# Reading a nanobody interface with an archaeal ArsR regulator

A glutamate stands out among the leucines and valines of this largely helical site, meeting both the framework and CDR3 of the starting nanobody. The target is an archaeal ArsR family transcriptional regulator, or possibly one domain of it. Every structure and outcome here is a computer prediction, not a laboratory measurement.

Target sequence: MSGGEILSTLLASEVRGDLLILFHKNPGLIDTVDGIARRIGRTTITVISDLRELLQLGLLKQKRIGASEVVFLDRARDREILESVANHLKTVQIGVAK

Starting nanobody: QVQLQESGGGLVQAGGSLRLSCAGSGRTLNPYSIAWFRQAPGKEREFVSSIGPADDSTVYRDSVKGRFTIARDNAANAVYLQMNSLKPEDTAVYYCAAFDVPRIERYWGQGTQVTVSS

Modelled complex:
């Protein structure tokens, strides 16, 4: 998946943007889907699909702690994704402008 | 910090067209992915369309594909949403947003009302 495709995917939903901002501002956050929804002022049902997209990208990870499933940021993968987007933007700027 | 101002909304009959503008100031829009969202009364804000920074990759909500076209004009520092074949269900306040994904920063415009009468 190219940096441009990653960028477009991340911005296709307001909720997905909210999740990105939450986890980037709180990189040590570990919480359930319900807890994450509450932190951004939304219901669980409204965040499930966007969380799934971020899990598919590998930016977020799941693990089971007891009976609960929690979600957290994979810092290394997040860095890789952000670097891929940044490199895409540099390449496009060179190819389009001056 | 980038600032966004939408314009071009209004009242239009079903089947008509409008062109919305998202004008950037304070910074160029080049590095941002720009998206249009819309919010009908009592509903959550929903994605409409987005355009990537310079490769012009575009995404559309399924219900607007073939009717809406998003385009970037770097010389005008603006992004446009051409809305054709408008339907009453397109009635909403339309917002543009700029998202700097590498920095994880998002900026919203103030919104422009689109009303489609039957």
């Amino acid at each position: 998946m190219s940096g441009g495709e990653i960028l477009s995917t991340l911005l296709a939903s307001e909720v997905r943007g909210d999740l990105l901002i939450l986890f980037h501002k709180n990189p040590g956050l570990i919480d359930t889907v319900d807890g994450i929804a509450r932190r951004i002022g939304r219901t669980t049902i409204t965040v499930i699909s966007d969380l799934r997209e971020l899990l598919q990208l590998g930016l977020l990870k799941q693990k089971r702690i007891g009976a609960s499933e929690v979600v957290f940021l994979d810092r290394a993968r997040d860095r890789e994704i952000l670097e891929s987007v940044a490199n895409h933007l540099k390449t496009v700027q060179i190819g389009v402008a001056k | 910090q980038v600032q966004l101002q939408e314009s071009g909304g209004g009242l239009v009959q079903a089947g008509g067209s409008l062109r919305l503008s998202c004008a950037g100031s304070g910074r160029t829009l080049n590095p941002y992915s720009i998206a249009w969202f819309r919010q009908a009364p009592g509903k959550e804000r929903e994605f409409v369309s987005s355009i990537g920074p310079a490769d012009d990759s575009t995404v559309y909500r399924d219900s607007v594909k073939g009717r809406f076209t998003i385009a970037r004009d770097n010389a005008a520092n603006a992004v446009y949403l051409q809305m054709n074949s408008l339907k009453p269900e397109d009635t909403a306040v339309y917002y543009c947003a700029a998202f700097d994904v590498p920095r994880i920063e998002r900026y919203w415009g103030q919104g422009t009302q689109v009303t489609v009468s039957s």

Numbering is sequential along each chain and follows no antibody scheme. All substitutions are in the nanobody, and each trial is compared with the working design, the best one so far.

## Trial 1: S33->I

Q: Is S33->I likely to be harmful to binding?

A: Yes, likely harmful. In CDR1, S33 rests against target L11. Isoleucine also reaches target L7, but the binder's P53 loses L7 and its F99 loses target G17. The extra bulk may displace its neighbors.

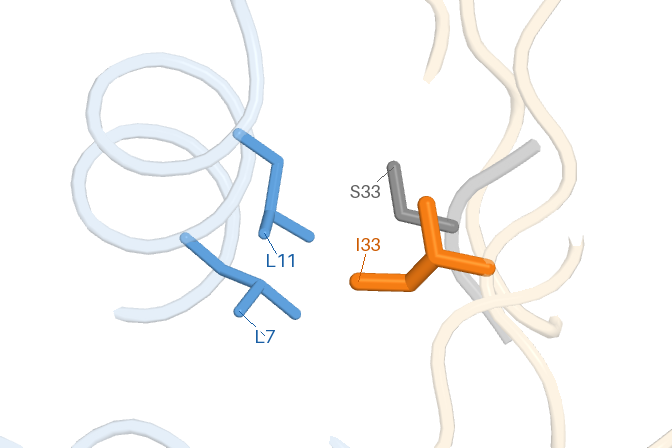
S33->I beside target L7 and L11, with the old side chain gray, the new one orange and target residues blue. These views use one predicted model apiece and draw its polar contacts as dashes; only those that persist from model to model count as bonds in the text.

## Trial 2: I104->T

Q: Is the I104->T variant expected to bind the target worse?

A: Yes, worse. I104 in CDR3 lies against target L20, I21, H24 and L82. With threonine, no reliable pose emerges. A smaller, polar side chain probably covers this hydrophobic patch poorly.

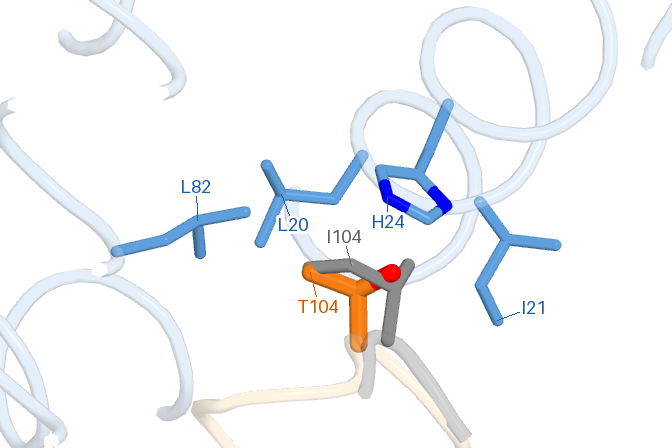
I104->T overlaid on the earlier pose, with target L20, I21, H24 and L82.

## Trial 3: S33->D

Q: How does S33->D look for binding?

A: Very poor; predicted binding deteriorates sharply. The serine's contact with target L11 gives way to an uncertain pose. Burying a carboxylate against leucine would strip away its water without supplying a partner.

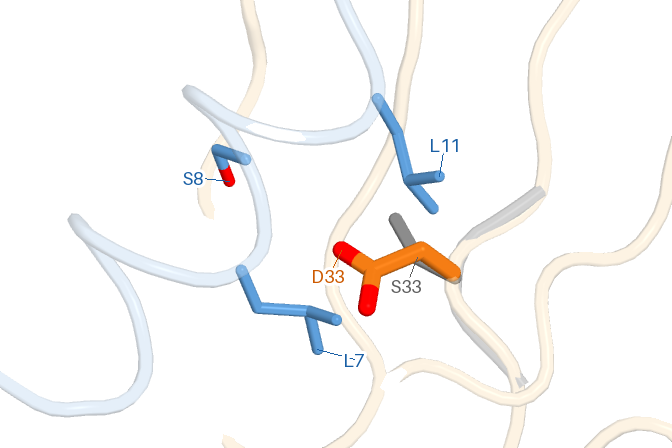
S33->D overlaid on the earlier pose, with target L7, S8 and L11.

## Trial 4: R106->Y

Q: Is this binder improved by R106->Y?

A: It appears not; predicted binding worsens greatly. R106 in CDR3 forms a salt bridge with target D18, hydrogen-bonds to the E14 backbone and lies across G17 and I21. The tyrosine variant cannot be placed confidently, plausibly because a neutral ring cannot reproduce that polar network.

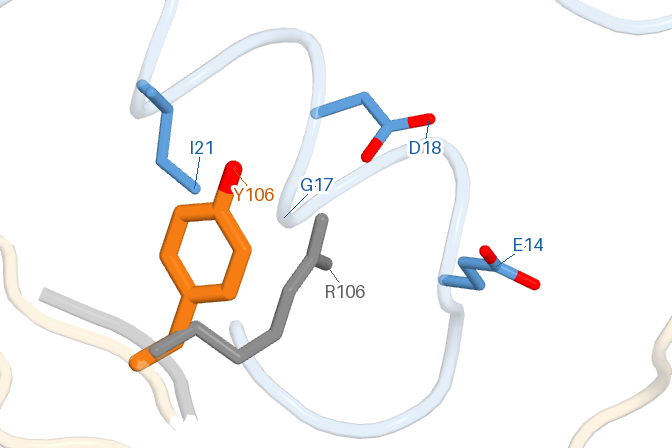
R106->Y overlaid on the earlier pose, with target E14, G17, D18 and I21.

## Trial 5: F99->V

Q: How would you describe the impact of F99->V on binding?

A: Negative, by prediction. The CDR3 ring of F99 spans target L11, G17 and L20, whereas the valine variant has no dependable pose. Valine is hydrophobic too, but probably too short to fill the space.

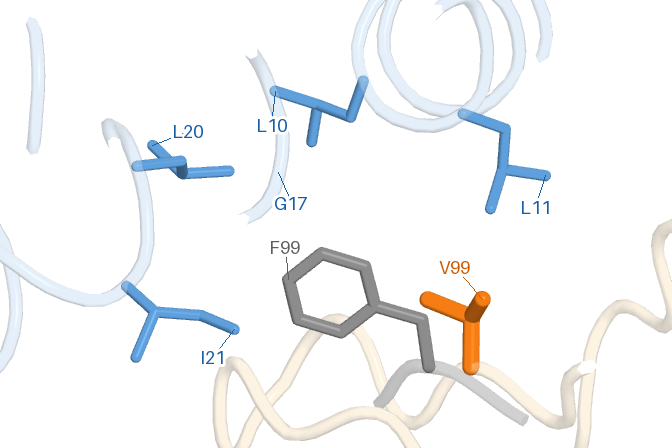
F99->V with target L10, L11, G17, L20 and I21.

## Trial 6: V59->I + V101->I

Q: What happens to binding in the V59->I + V101->I variant?

A: It is predicted to stay put. Position 59 in CDR2, previously without a steady partner, now touches target S8. Position 101 in CDR3 keeps target L7, L11 and V85. The slightly larger pair seems tolerated, but is not kept.

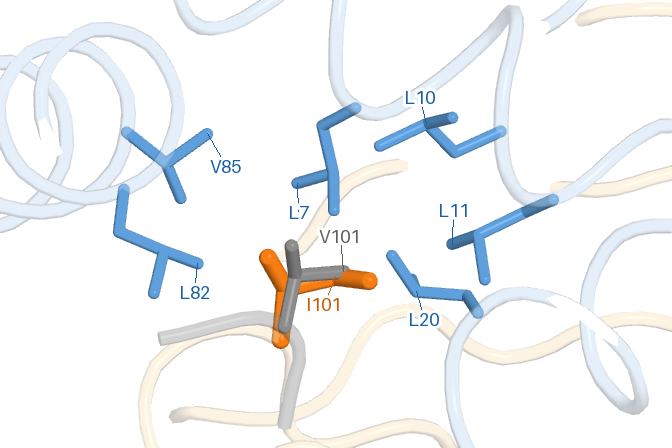
V101->I with target L7, L10, L11, L20, L82 and V85.

## Trial 7: P102->L

Q: Is P102->L likely to be harmful to binding?

A: No, likely beneficial. P102 in CDR3 touches target V85 and L89, and leucine extends this to L82 and A86. Broader coverage of the nonpolar helix face seems to outweigh contacts lost by the binder's P53, F99 and V101. L102 joins the working design.

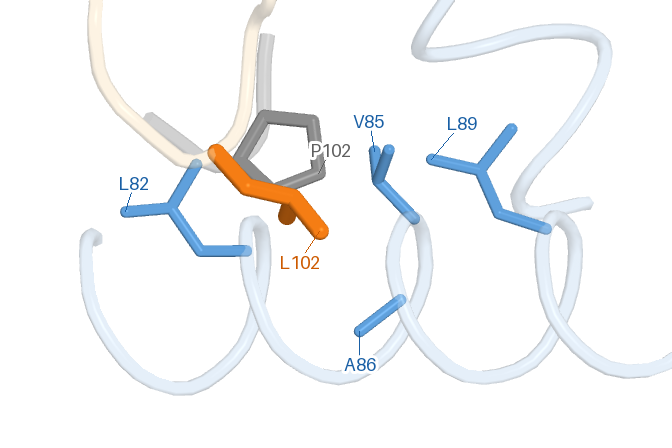
P102->L with target L82, V85, A86 and L89.

## Trial 8: R106->K

Q: Is the R106->K variant expected to bind the target worse?

A: Yes, far worse. Arginine's links to target D18 and the E14 backbone give way to an unresolved pose, although lysine keeps the charge. Taken with the tyrosine result, this suggests that arginine's reach and multiple hydrogen-bond donors matter.

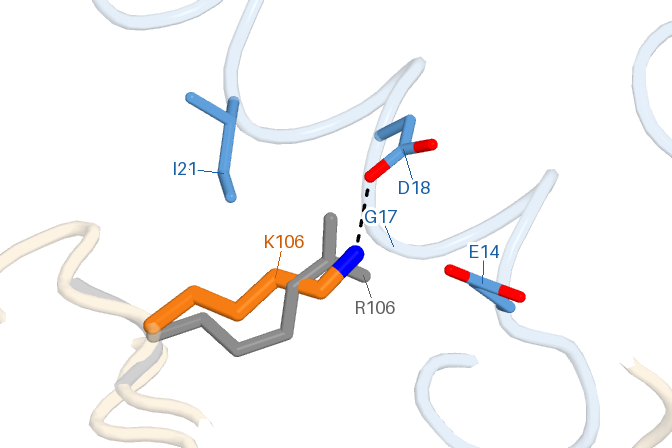
R106->K with target E14, G17, D18 and I21.

## Trial 9: G52->L + S57->A

Q: How does G52->L + S57->A look for binding?

A: Unremarkable, with predicted binding about unchanged. In CDR2, G52 has no steady partner, while leucine reaches target G4 and L7. S57 only grazes target G4 and S8, and alanine lets go. The binder's D55 gains target V92, but the added packing brings no net benefit, and neither substitution is kept.

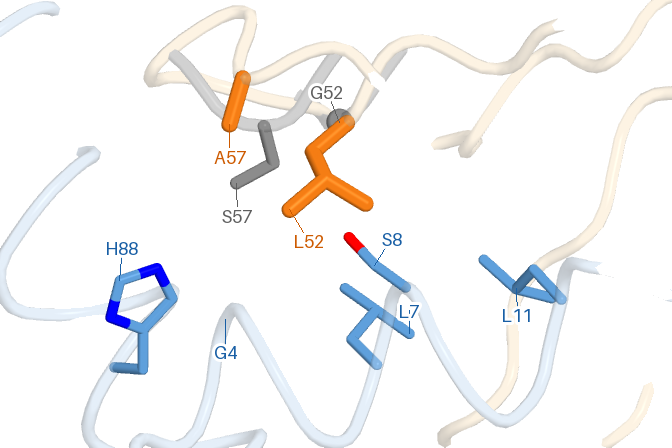
G52->L + S57->A with target G4, L7, S8, L11 and H88.

## Trial 10: A54->W

Q: Is this binder improved by A54->W?

A: It appears not; the prediction hardly changes. This CDR2 position trades target V92 for Q93 and V96. The binder's D56 gains a hydrogen bond to target H88, while its F99 loses L20 and its L102 loses V85. Gains and losses may cancel, and alanine stays.

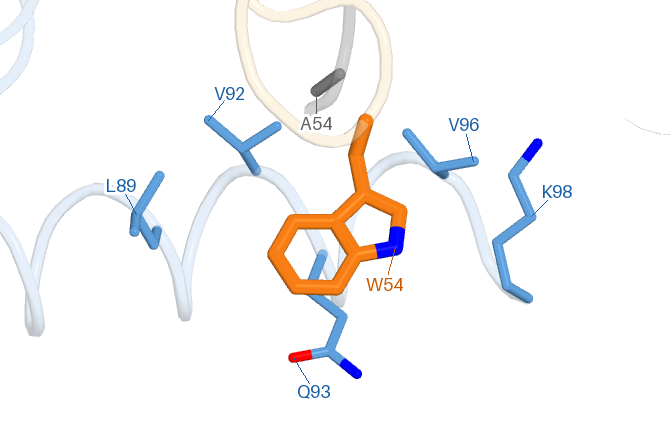
A54->W with target L89, V92, Q93, V96 and K98.

## Trial 11: F99->Y + R106->K

Q: How would you describe the impact of F99->Y + R106->K on binding?

A: Strongly negative, most likely. In the working design, F99 covers target L11 and L20 while R106 holds E14 and D18; the variant yields no trustworthy pose. R106->K alone causes a large predicted loss, so the tyrosine cannot be judged separately.

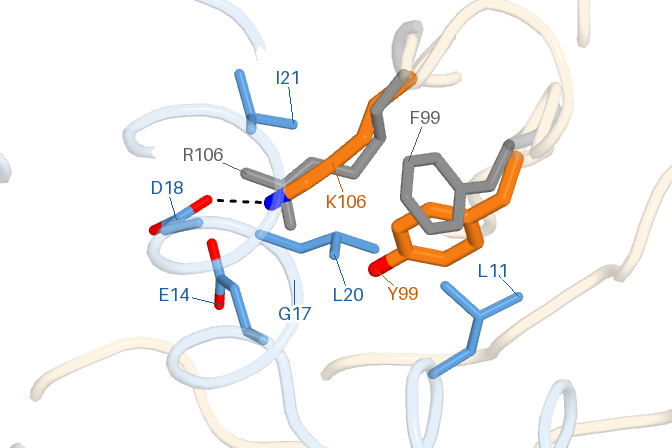
F99->Y + R106->K with target L11, E14, G17, D18, L20 and I21.

## Trial 12: S57->R

Q: What happens to binding in the S57->R variant?

A: It likely goes up. Where serine only brushes target G4 and S8, arginine hydrogen-bonds to S2 and lies along G4 and E5. The binder's P53 regains target L7, and its D56 hydrogen-bonds to H88. A long, positive side chain may suit the area around acidic E5, though no salt bridge appears. R57 is carried forward.

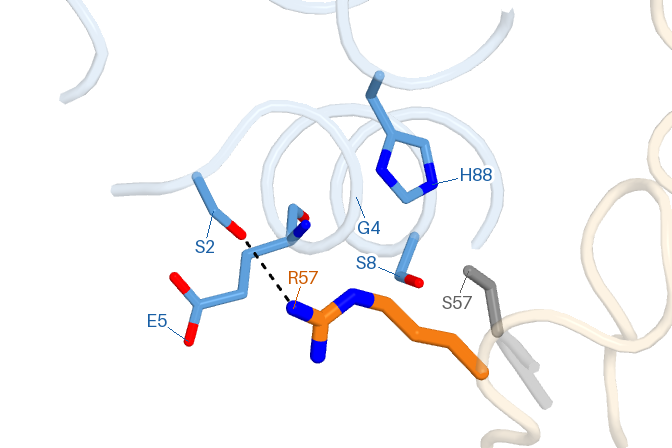
S57->R with target S2, G4, E5, S8 and H88.

## Trial 13: P31->N + S33->I

Q: Is P31->N + S33->I likely to be harmful to binding?

A: Yes, likely very harmful. In CDR1, P31 has no steady contact, whereas asparagine hydrogen-bonds to target Q93. I33 again adds target L7 to L11, but the binder's D56 loses H88 and V92, and its F99 loses L20. Crowding at 33 would fit trial 1, though this pair alone cannot establish the cause.

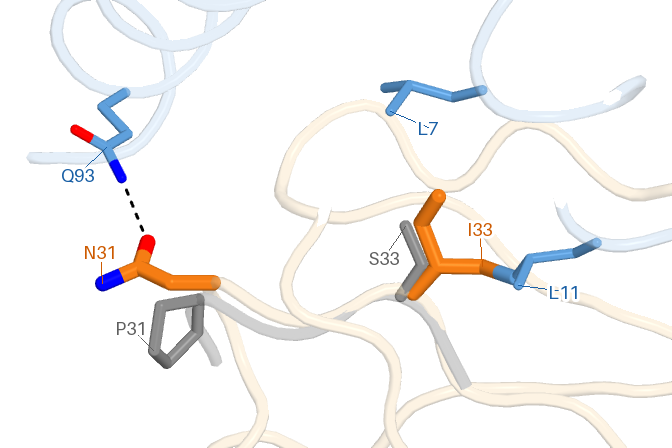
P31->N + S33->I with target L7, L11 and Q93.

## Trial 14: P31->N + S33->G

Q: Is the P31->N + S33->G variant expected to bind the target worse?

A: No, better. N31 again bonds to target Q93, and G33 all but releases L11, which the binder's S50 now touches. Its D55 gains target H88 and V92, while some framework contacts go, including the salt bridge from E44 to target R42.

Only position 33 differs from trial 13, so glycine outperforms isoleucine, perhaps by leaving room for L11. The gain over the working design cannot be credited to either substitution alone, and both are kept.

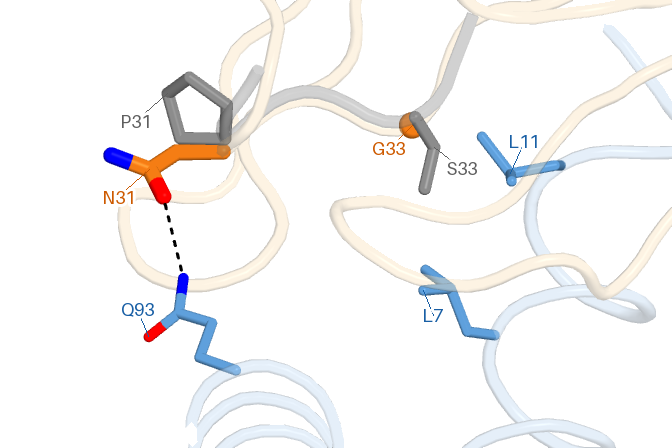
P31->N + S33->G with target L7, L11 and Q93.

## Trial 15: R57->Y

Q: How does R57->Y look for binding?

A: Poor; predicted binding deteriorates. R57 by now touches only target G4, and tyrosine adds E5 and S8. However, the binder's D55 loses target H88 and V92, with A54 taking over V92. The ring may shift CDR2 unfavorably, or the positive charge may be missed.

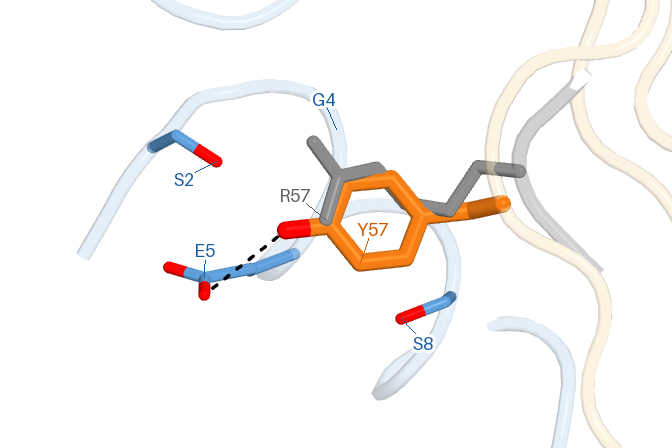
R57->Y with target S2, G4, E5 and S8.

## Trial 16: I104->L

Q: Is this binder improved by I104->L?

A: It appears not; predicted binding worsens. Leucine keeps target L20 and H24 but exchanges I21 for L82. The contacts alone do not explain the drop. Since threonine also does worse, the patch may need both isoleucine's shape and its hydrophobic bulk.

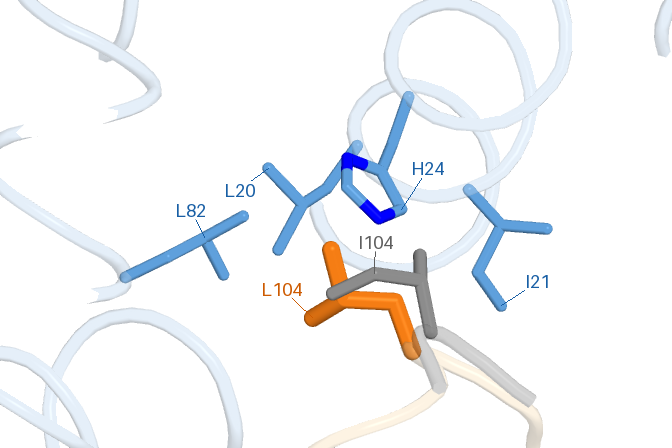
I104->L with target L20, I21, H24 and L82.

## Trial 17: G52->L + R57->Y

Q: How would you describe the impact of G52->L + R57->Y on binding?

A: Negligible, most likely. L52 reaches target G4 and L7, which glycine does not, while position 57 leaves G4 and only skims S8. The binder's N31 loses its bond to target Q93. Because R57->Y alone does worse, leucine seems to compensate, but the pair is not kept.

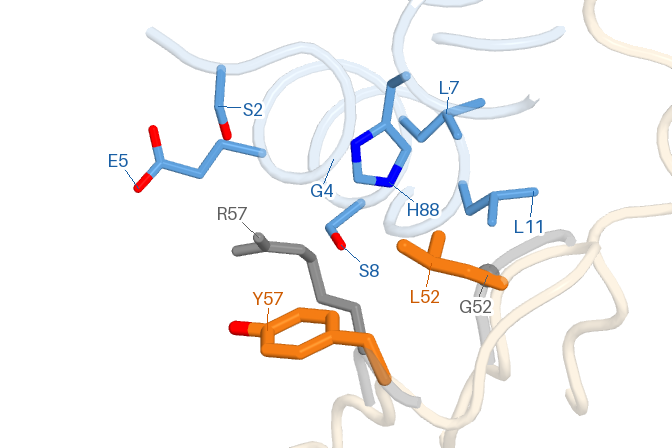
G52->L + R57->Y with target S2, G4, E5, L7, S8, L11 and H88.

## The final design

The best design comes from trial 14 and carries P31->N + S33->G + S57->R + P102->L. It has a confidently modelled interface and is predicted to bind far better than the starting nanobody.

Final nanobody: QVQLQESGGGLVQAGGSLRLSCAGSGRTLNNYGIAWFRQAPGKEREFVSSIGPADDRTVYRDSVKGRFTIARDNAANAVYLQMNSLKPEDTAVYYCAAFDVLRIERYWGQGTQVTVSS

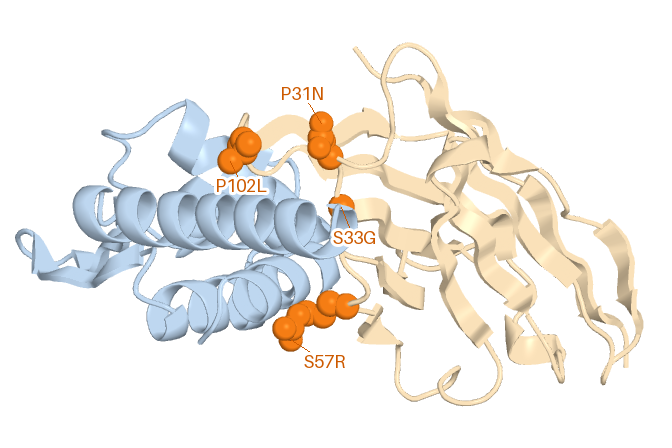
The final complex, with the target pale blue, the binder pale orange and side chains that differ from the start as orange spheres.

## What this target wants from a binder

The predictions favor a hydrophobic CDR3 with a precise polar anchor. Binder position 106 calls for arginine, facing target D18 and the E14 backbone. Phenylalanine at 99 and isoleucine at 104 cover the patch around target L20 and I21, while valine at 101 and leucine at 102 reach toward V85 and L89. Framework residues F37, R45 and W108 surround target E14, though no trial varies them.

Outside CDR3, the predictions favor arginine at 57 near the target's N-terminus, and glycine at 33 paired with an asparagine at 31 that bonds to target Q93. They disfavor bulk or negative charge at 33, lysine or tyrosine at 106, valine at 99, threonine or leucine at 104, and tyrosine alone at 57. Larger side chains at 52, 54, 59 and 101 bring no net gain in the variants tried, so extra contact is not enough reason to keep a substitution.